# Minibinder design against a YigZ family protein

The target is a YigZ family protein from Bacillota, or possibly one domain of it.

Target sequence: MREKYQTVMIQAKAETEEKKSRFIAICQPLASESEAIGFVCRVRQDYPDASHHVYAWILGGDLNLQRFSDDGEPQGTAGLPVLDVLRKRGIDQAGIVVVRYFGGTLLGTGGLARAYARAAALALEGARPVQMQLCQTFSLTVGYAVQERLRRRLEIAGCQLTGCRYGQTVDLQVAVPLARAGELNQICADVTGGTVDPKPAGLIYRPLPPPDPPPA

Starting binder: FDDDDEEGENVIDIEMTDPNLTLRDLVKQLADELKSKIKPGEVYSYDVTDLEGRTYRLNYRLRREGDDLKVVAKVRDEYGDIAIYSFPVN

Predicted structure:
């Protein structure tokens, strides 16, 4: 698994105009090919009368799959320019659909490529490119007497609290960059005298820097 | 982007007959077979027909991506849409 990769944080839309043609680009993160297909389908449903629904996506991982379509534009004038926007920015696990309403004025092949790339680039930047880091998640069971001190120490060390349950004890879920997973054990040993044994729960990607915490 | 010259001289026809084998599985199998014999500048080409009668043109070549050497498969479907797969050569 990759230690880090770059993706986008949110869905974003941008609209441009070139010689009376409208270009509406939508960019979003994608976890799978099924999600990519669903994304294209939803955009087609939202803009059913558009002249073209051009798309490209990159899905890294085992197969490192990239896909694009010109969707009726001249070959090589739309889908590849959109794919290249993702490639040049180093974006993975994301896709872009660019919807075009033909405005009656021809753009030529170079003009089309630039128009598609421009709309795609604006949507990409609006989607907030972000670097993802591979993290080990842990489950911790800690007593109420020490849980506040432990949470503070974990926060100072840059560990992310991802879940919390209050019962007879406090159950915490935390994420730590994989390269630093050993630090979690040491912090727990220091704060609790060894009464907390972190249980690894899996691997997950988290944004860098961490996003603002949402309400619990 | 123009791929008219990316076809190999001899195109191999493949008919998929195993209902448990996906196109992605076949793409990977062919890449694994080519890893030991494909050389820079060579293109290996296949025409694939799946169980539903859909057709694909597969073109394989060796490419360097950063520090890695990879077999890259470009798969064109009957609508002209392209999927690009990359397989490390180890």
């Amino acid at each position: 698994m990759r230690e880090k990769y770059q993706t986008v944080m949110i869905q974003a839309k941008a609209e441009t105009e070139e010689k009376k043609s409208r270009f509406i680009a939508i960019c979003q993160p994608l976890a799978s090919e099924s999600e990519a297909i669903g994304f294209v389908c939803r955009v087609r449903q939202d803009y059913p009368d558009a002249s073209h629904h051009v798309y490209a996506w990159i899905l890294g991982g085992d197969l490192n799959l990239q896909r694009f379509s010109d969707d009726g534009e001249p070959q090589g004038t739309a889908g590849l320019p959109v794919l290249d926007v993702l490639r040049k920015r180093g974006i993975d696990q994301a896709g872009i659909v660019v919807v075009r309403y033909f405005g009656g004025t021809l753009l030529g092949t170079g003009g089309l490529a630039r128009a598609y790339a421009r709309a795609a680039a604006l949507a990409l930047e609006g989607a907030r490119p972000v670097q993802m880091q591979l993290c080990q998640t842990f489950s911790l069971t800690v007593g109420y007497a020490v849980q506040e001190r432990l949470r503070r120490r974990l926060e100072i060390a840059g560990c992310q609290l991802t879940g919390c349950r209050y019962g007879q004890t406090v159950d915490l879920q935390v994420a730590v960059p994989l390269a630093r997973a050993g630090e979690l054990n040491q912090i727990c040993a220091d704060v609790t005298g060894g009464t907390v044994d972190p249980k690894p729960a899996g691997l997950i990607y988290r944004p860098l820097p961490p996003p603002d915490p949402p309400p619990a | 982007f123009d791929d008219d010259d990316e076809e190999g001289e001899n195109v191999i026809d493949i008919e998929m007959t195993d209902p448990n084998l996906t196109l992605r599985d076949l793409v990977k199998q062919l890449a694994d077979e080519l890893k030991s014999k494909i050389k820079p500048g060579e293109v290996y080409s296949y025409d694939v027909t799946d169980l539903e009668g859909r057709t694909y043109r597969l073109n394989y070549r060796l490419r360097r991506e950063g520090d890695d050497l990879k077999v890259v498969a470009k798969v064109r479907d009957e609508y002209g849409d392209i999927a690009i797969y990359s397989f490390p050569v180890n």

All structures and effects on binding here are computed rather than measured, and may be mistaken.

1. D47N+K70Y+Y85R is superior to the starting design by the score and becomes the baseline. In the binder's fifth strand, Y85 lies against target L63 and L65; arginine keeps the L65 contact and hydrogen-bonds to the L63 backbone. Binder position 47 makes no lasting contact, position 70 loses a faint one with target N64, and binder A83 leaves target R67. The new hydrogen bond may help, but no substitution is tested alone.

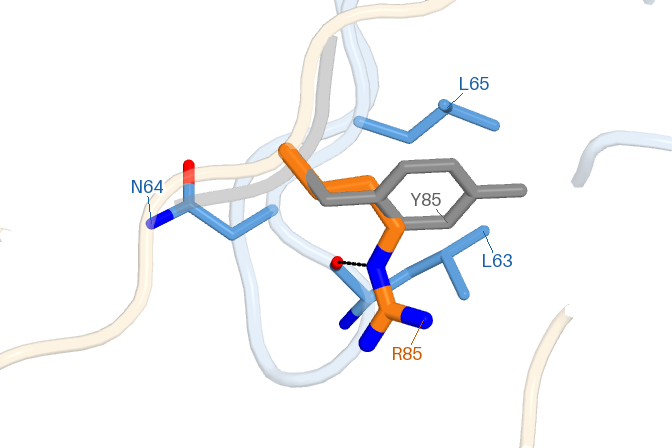
Y85R beside target L63, N64 and L65, with the old side chain gray, the new one orange and target residues blue. Dashes in these pictures mark polar contacts in a single prediction; the text follows the consensus of the predictions, so the two can differ.

2. F1M+A83V+I84V is far inferior by the score, so the baseline stands. In the baseline, the binder's N-terminal F1 rests on target L80, L83 and R87, A83 grazes target L65 through R67, and I84 pairs its backbone with target Q66. The candidate cannot be placed reliably on the target, leaving the responsible substitution unknown.

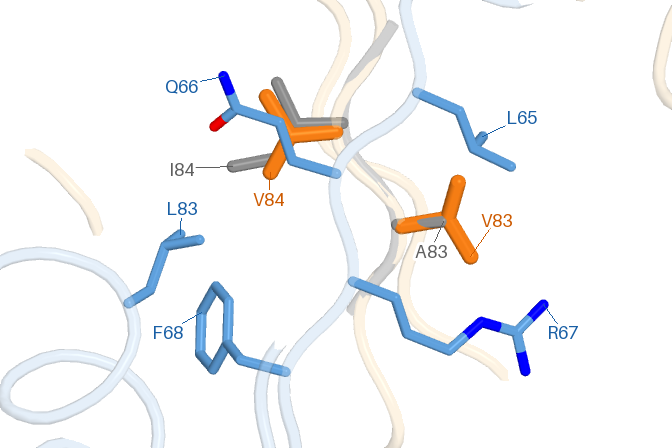
I84V and A83V with target L65, Q66, R67, F68 and L83.

3. With I82V alone, the candidate is superior by the score and is carried forward. Both side chains lie against target F68, with the backbones hydrogen-bonded, and binder A83 regains its contact with target R67. Valine keeps the β-branching that suits a strand while shedding one carbon, which may let the paired strands sit together more comfortably.

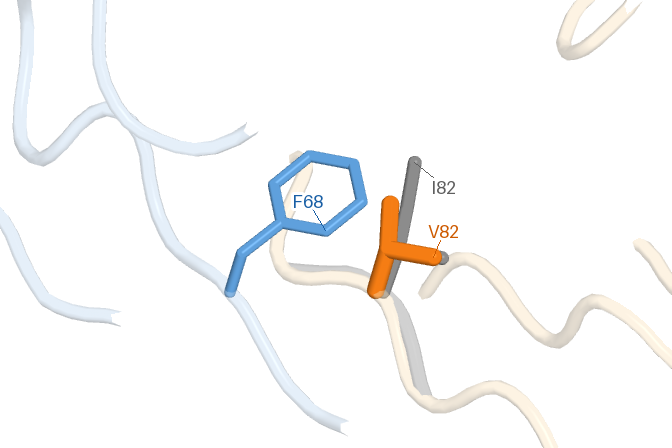
I82V next to target F68.

4. F1Y scores about level with the baseline and is not kept. The binder's phenylalanine now rests on target R87, whereas tyrosine only brushes it, and a hydrogen bond from binder D5 to target Q75 disappears. The added hydroxyl seems to offer nothing at this loop position.

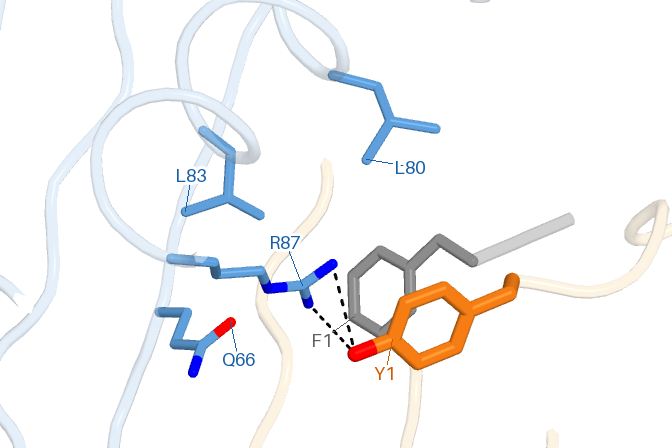
F1Y with target Q66, L80, L83 and R87.

5. L26F+L58A+Y79K gives a candidate superior by the score, which takes over as the baseline. The positions lie in the binder's first helix, third strand and a loop, and none holds a contact with the target before or after. Binder D5 loses its hydrogen bond to target Q75, so that bond appears dispensable. The contacts do not explain the gain, though an effect on the binder's own fold is possible.

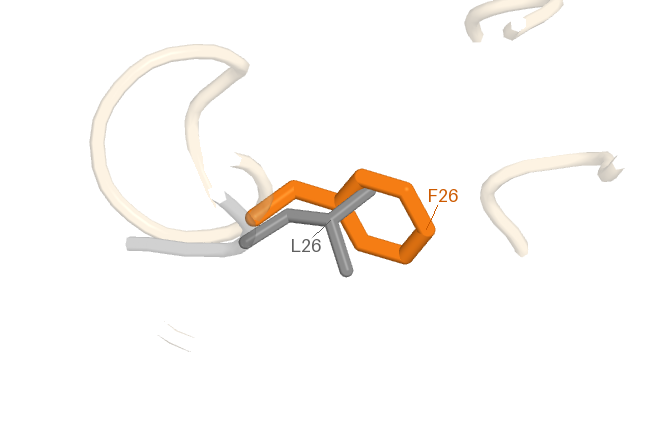
L26F, with no target residue near enough to draw.

6. V82Y is inferior by the score and is dropped. Tyrosine preserves both the backbone pairing and the side-chain contact with target F68, and adds a hydrogen bond to target Q75. The extra bond brings no net benefit, perhaps because a large, rigid ring fits beside F68 less well than compact valine.

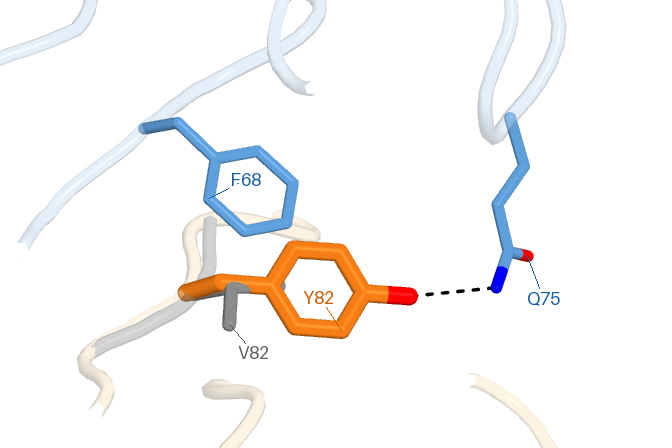
V82Y with target F68 and Q75.

7. N10E+E15K proves superior by the score and joins the baseline. Binder position 10, in a loop, gains a negative charge, while position 15, in the first strand, turns from negative to positive. Neither engages the target in either design, so the contacts offer no explanation.

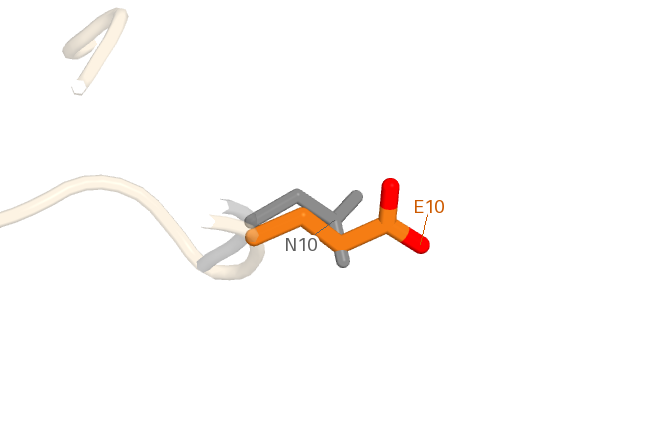
N10E, with no target residue within drawing range.

8. By the score, F1M+R24K+I84R is far inferior, and the baseline is unchanged. Methionine gives up binder F1's contact with target R87. In the binder's first helix, lysine keeps R24's salt bridge to target E33 but loses its contact with target L63. Binder R84 retains the backbone pairing with target Q66 and adds a hydrogen bond to it, yet brings positive charge close to target R87. Repulsion and lost packing are both plausible causes.

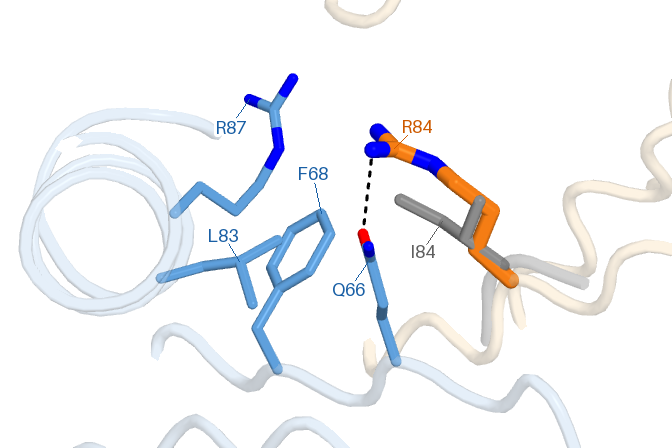
I84R among target Q66, F68, L83 and R87.

9. A83I comes out inferior by the score and is set aside. The binder's alanine touches target R67, and isoleucine reaches target L65 as well. Although a hydrophobic neighbor would seem to suit isoleucine, its bulk may crowd the paired strands.

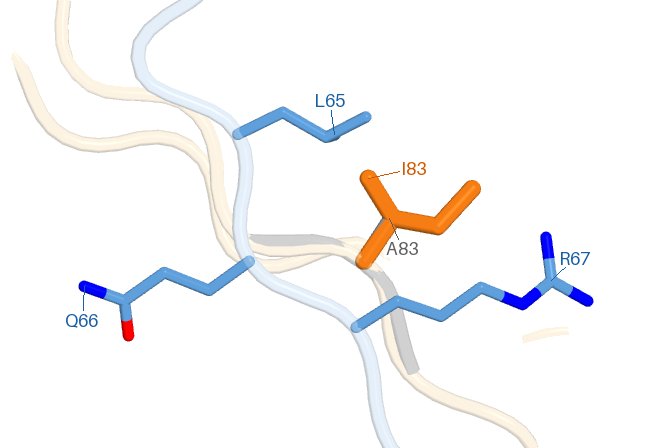
A83I facing target L65, Q66 and R67.

10. F1D+V82L+I84L is far inferior by the score and is discarded. No dependable model of the complex emerges, so the new contacts are unknown. Aspartate removes the binder ring that lies on target R87, and the leucines replace β-branched residues paired with target F68 and Q66. Weaker strand preference could contribute, but cannot be separated from the loss of the ring.

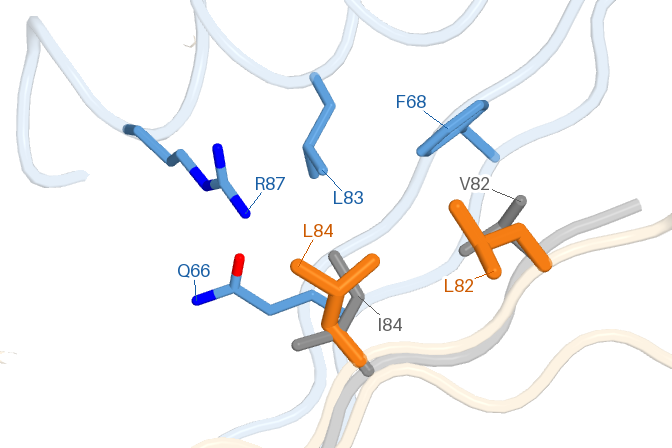
I84L and V82L with target Q66, F68, L83 and R87.

11. For D5W+V82W, the result is far inferior by the score, and neither substitution is kept. Binder D5 skims target Q75, while W5 makes no lasting contact. Binder W82 still pairs with and leans on target F68. Elsewhere, binder D81 gains a hydrogen bond to target Y55, and binder R76 loses contact with target Q75. As with tyrosine, a large ring at position 82 may fit poorly, though D5W could share the blame.

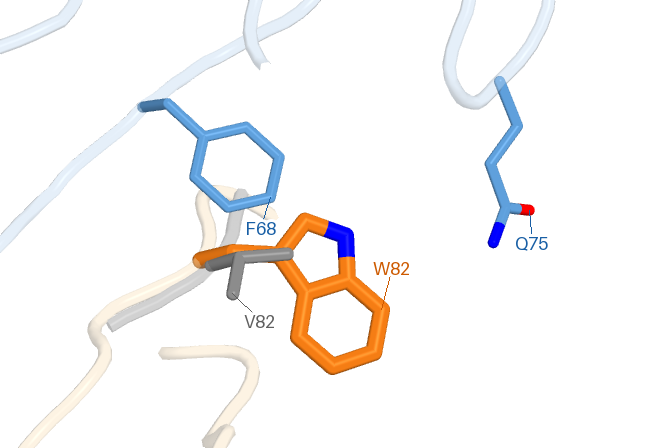
V82W beside target F68 and Q75.

12. D4M+D5N+V82Q leaves the baseline in place, being far inferior by the score. The binder's N-terminal loop loses D4's contact with target L80 and D5's slight touch on target Q75, and binder R76 also leaves Q75. Glutamine maintains both kinds of contact with target F68, but its polar amide may suit that ring less than valine does. The loop changes could matter just as much.

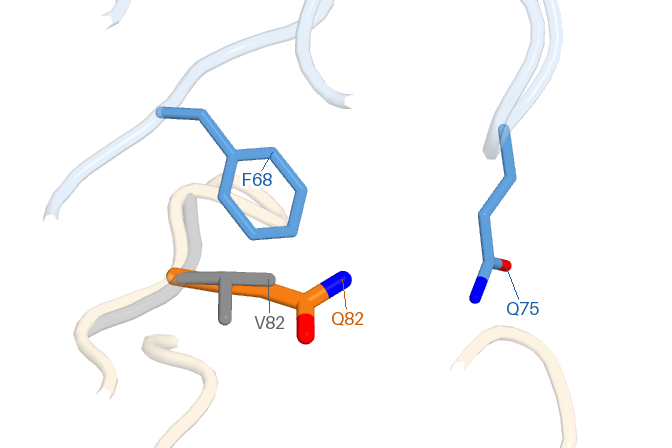
V82Q near target F68 and Q75.

13. R24H+V82M is roughly equal to the baseline by the score and is not adopted. Histidine trades binder R24's salt bridge with target E33 for a hydrogen bond, and rests against target E33, L63 and L65. Methionine keeps valine's contacts with target F68, perhaps because its flexible, nonpolar chain can adapt to the space. Both substitutions may be tolerated, or their effects may cancel.

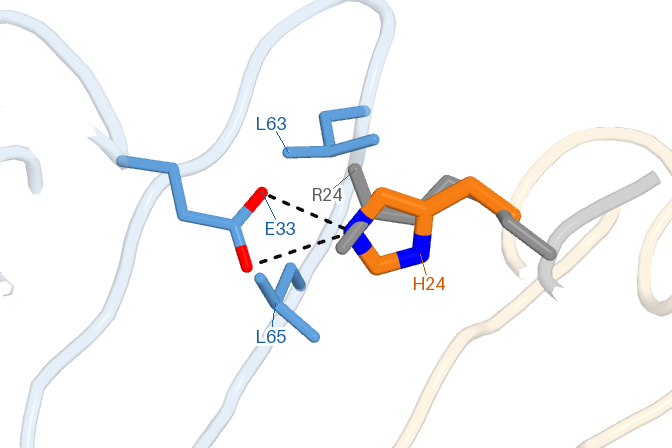
R24H with target E33, L63 and L65.

14. The score rates D4N+V82F+I84Y far inferior, so the baseline stays. In the baseline, binder D4 touches target L80, and V82 and I84 pair with target F68 and Q66. The candidate's position on the target is too uncertain to read contacts from. Aromatic rings side by side on this face of the strand may be too bulky, but D4N could also contribute.

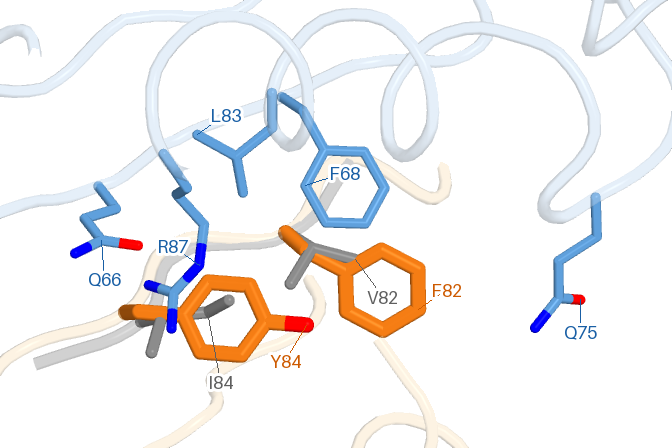
I84Y and V82F with target Q66, F68, Q75, L83 and R87.

15. I84E+R85Y is inferior by the score and is not carried forward. Binder E84 keeps the backbone pairing with target Q66 and forms a salt bridge with target R87. At binder position 85, tyrosine lies on target L65, as arginine does; the arginine's earlier bond to target L63 is already absent from this baseline. Complementary charge is not enough here. The cost could come from losing isoleucine's hydrophobic, strand-favoring side chain or from undoing Y85R.

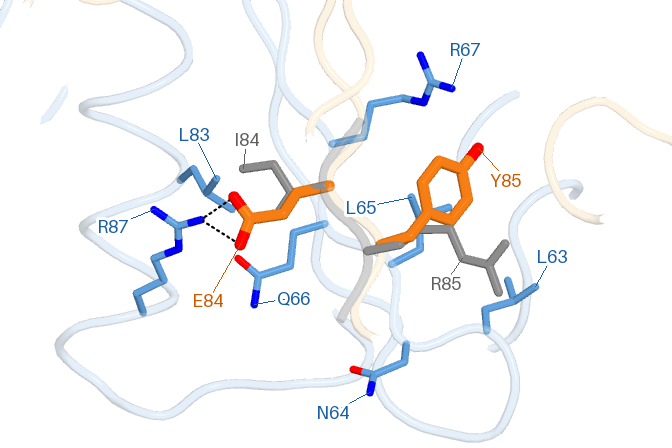
I84E and R85Y along target L63 through R67, with L83 and R87.

16. D4N+D81K+S86A is far inferior by the score and is rejected. In the baseline, binder D4 contacts target L80, D81 hydrogen-bonds to target S69, and S86 bonds to target N64 through the backbone. The candidate yields no trustworthy arrangement with the target. Lysine cannot accept hydrogen bonds as aspartate does, and would put positive charge near target R67, but its role is not isolated.

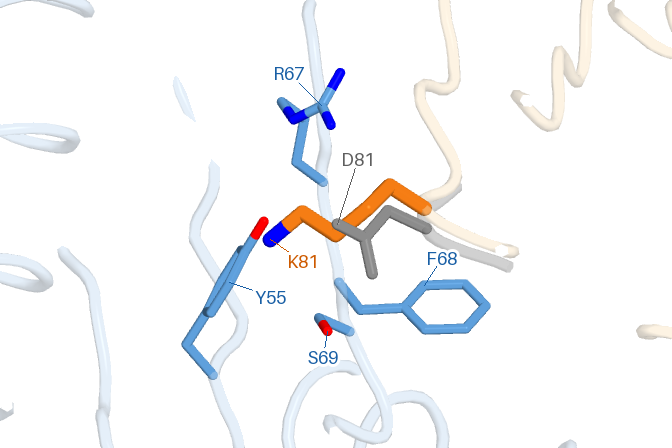
D81K, laid onto the earlier design's pose, with target Y55, R67, F68 and S69.

The best design is the baseline from candidate 7, carrying N10E+E15K+L26F+D47N+L58A+K70Y+Y79K+I82V+Y85R. It is far superior to the start by the score, and its interface is predicted with confidence.

Final binder: FDDDDEEGEEVIDIKMTDPNLTLRDFVKQLADELKSKIKPGEVYSYNVTDLEGRTYRANYRLRREGDDLYVVAKVRDEKGDVAIRSFPVN

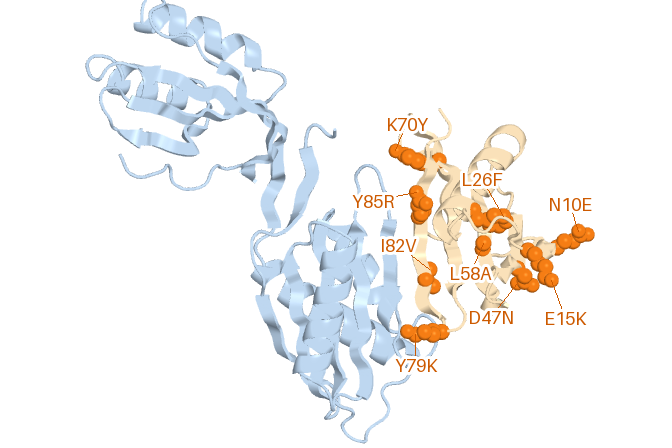
The whole final complex, with the target pale blue, the binder pale orange and side chains that differ from the start as orange spheres.

The predictions favor a binder that lays a strand along the target's N64 to S69 segment, with binder positions 82, 84 and 86 pairing their backbones with target F68, Q66 and N64. The clearest side-chain preferences, each tested singly, are compact valine at binder position 82 against target F68 and small alanine at 83 against target R67. Less firmly, the predictions support binder D81 as a hydrogen-bond partner for target S69, hydrophobic, β-branched I84, and the long side chain of R85 across target L65.

Around that strand, the favored binder keeps an aromatic residue at position 1 by target R87, D4 by target L80 and R76 by target Q75. Binder position 24 appears to suit a side chain that both bonds to target E33 and covers target L63, as arginine and histidine do.

The predictions argue against aromatic rings at binder position 82 and added bulk at 83. They also discourage either charge at 84, lysine at 81 and stripping contacts from the N-terminal loop, although those changes appear only in combinations. An extra hydrogen bond or salt bridge does not reliably improve predicted binding, while some gains come from positions with no direct target contact.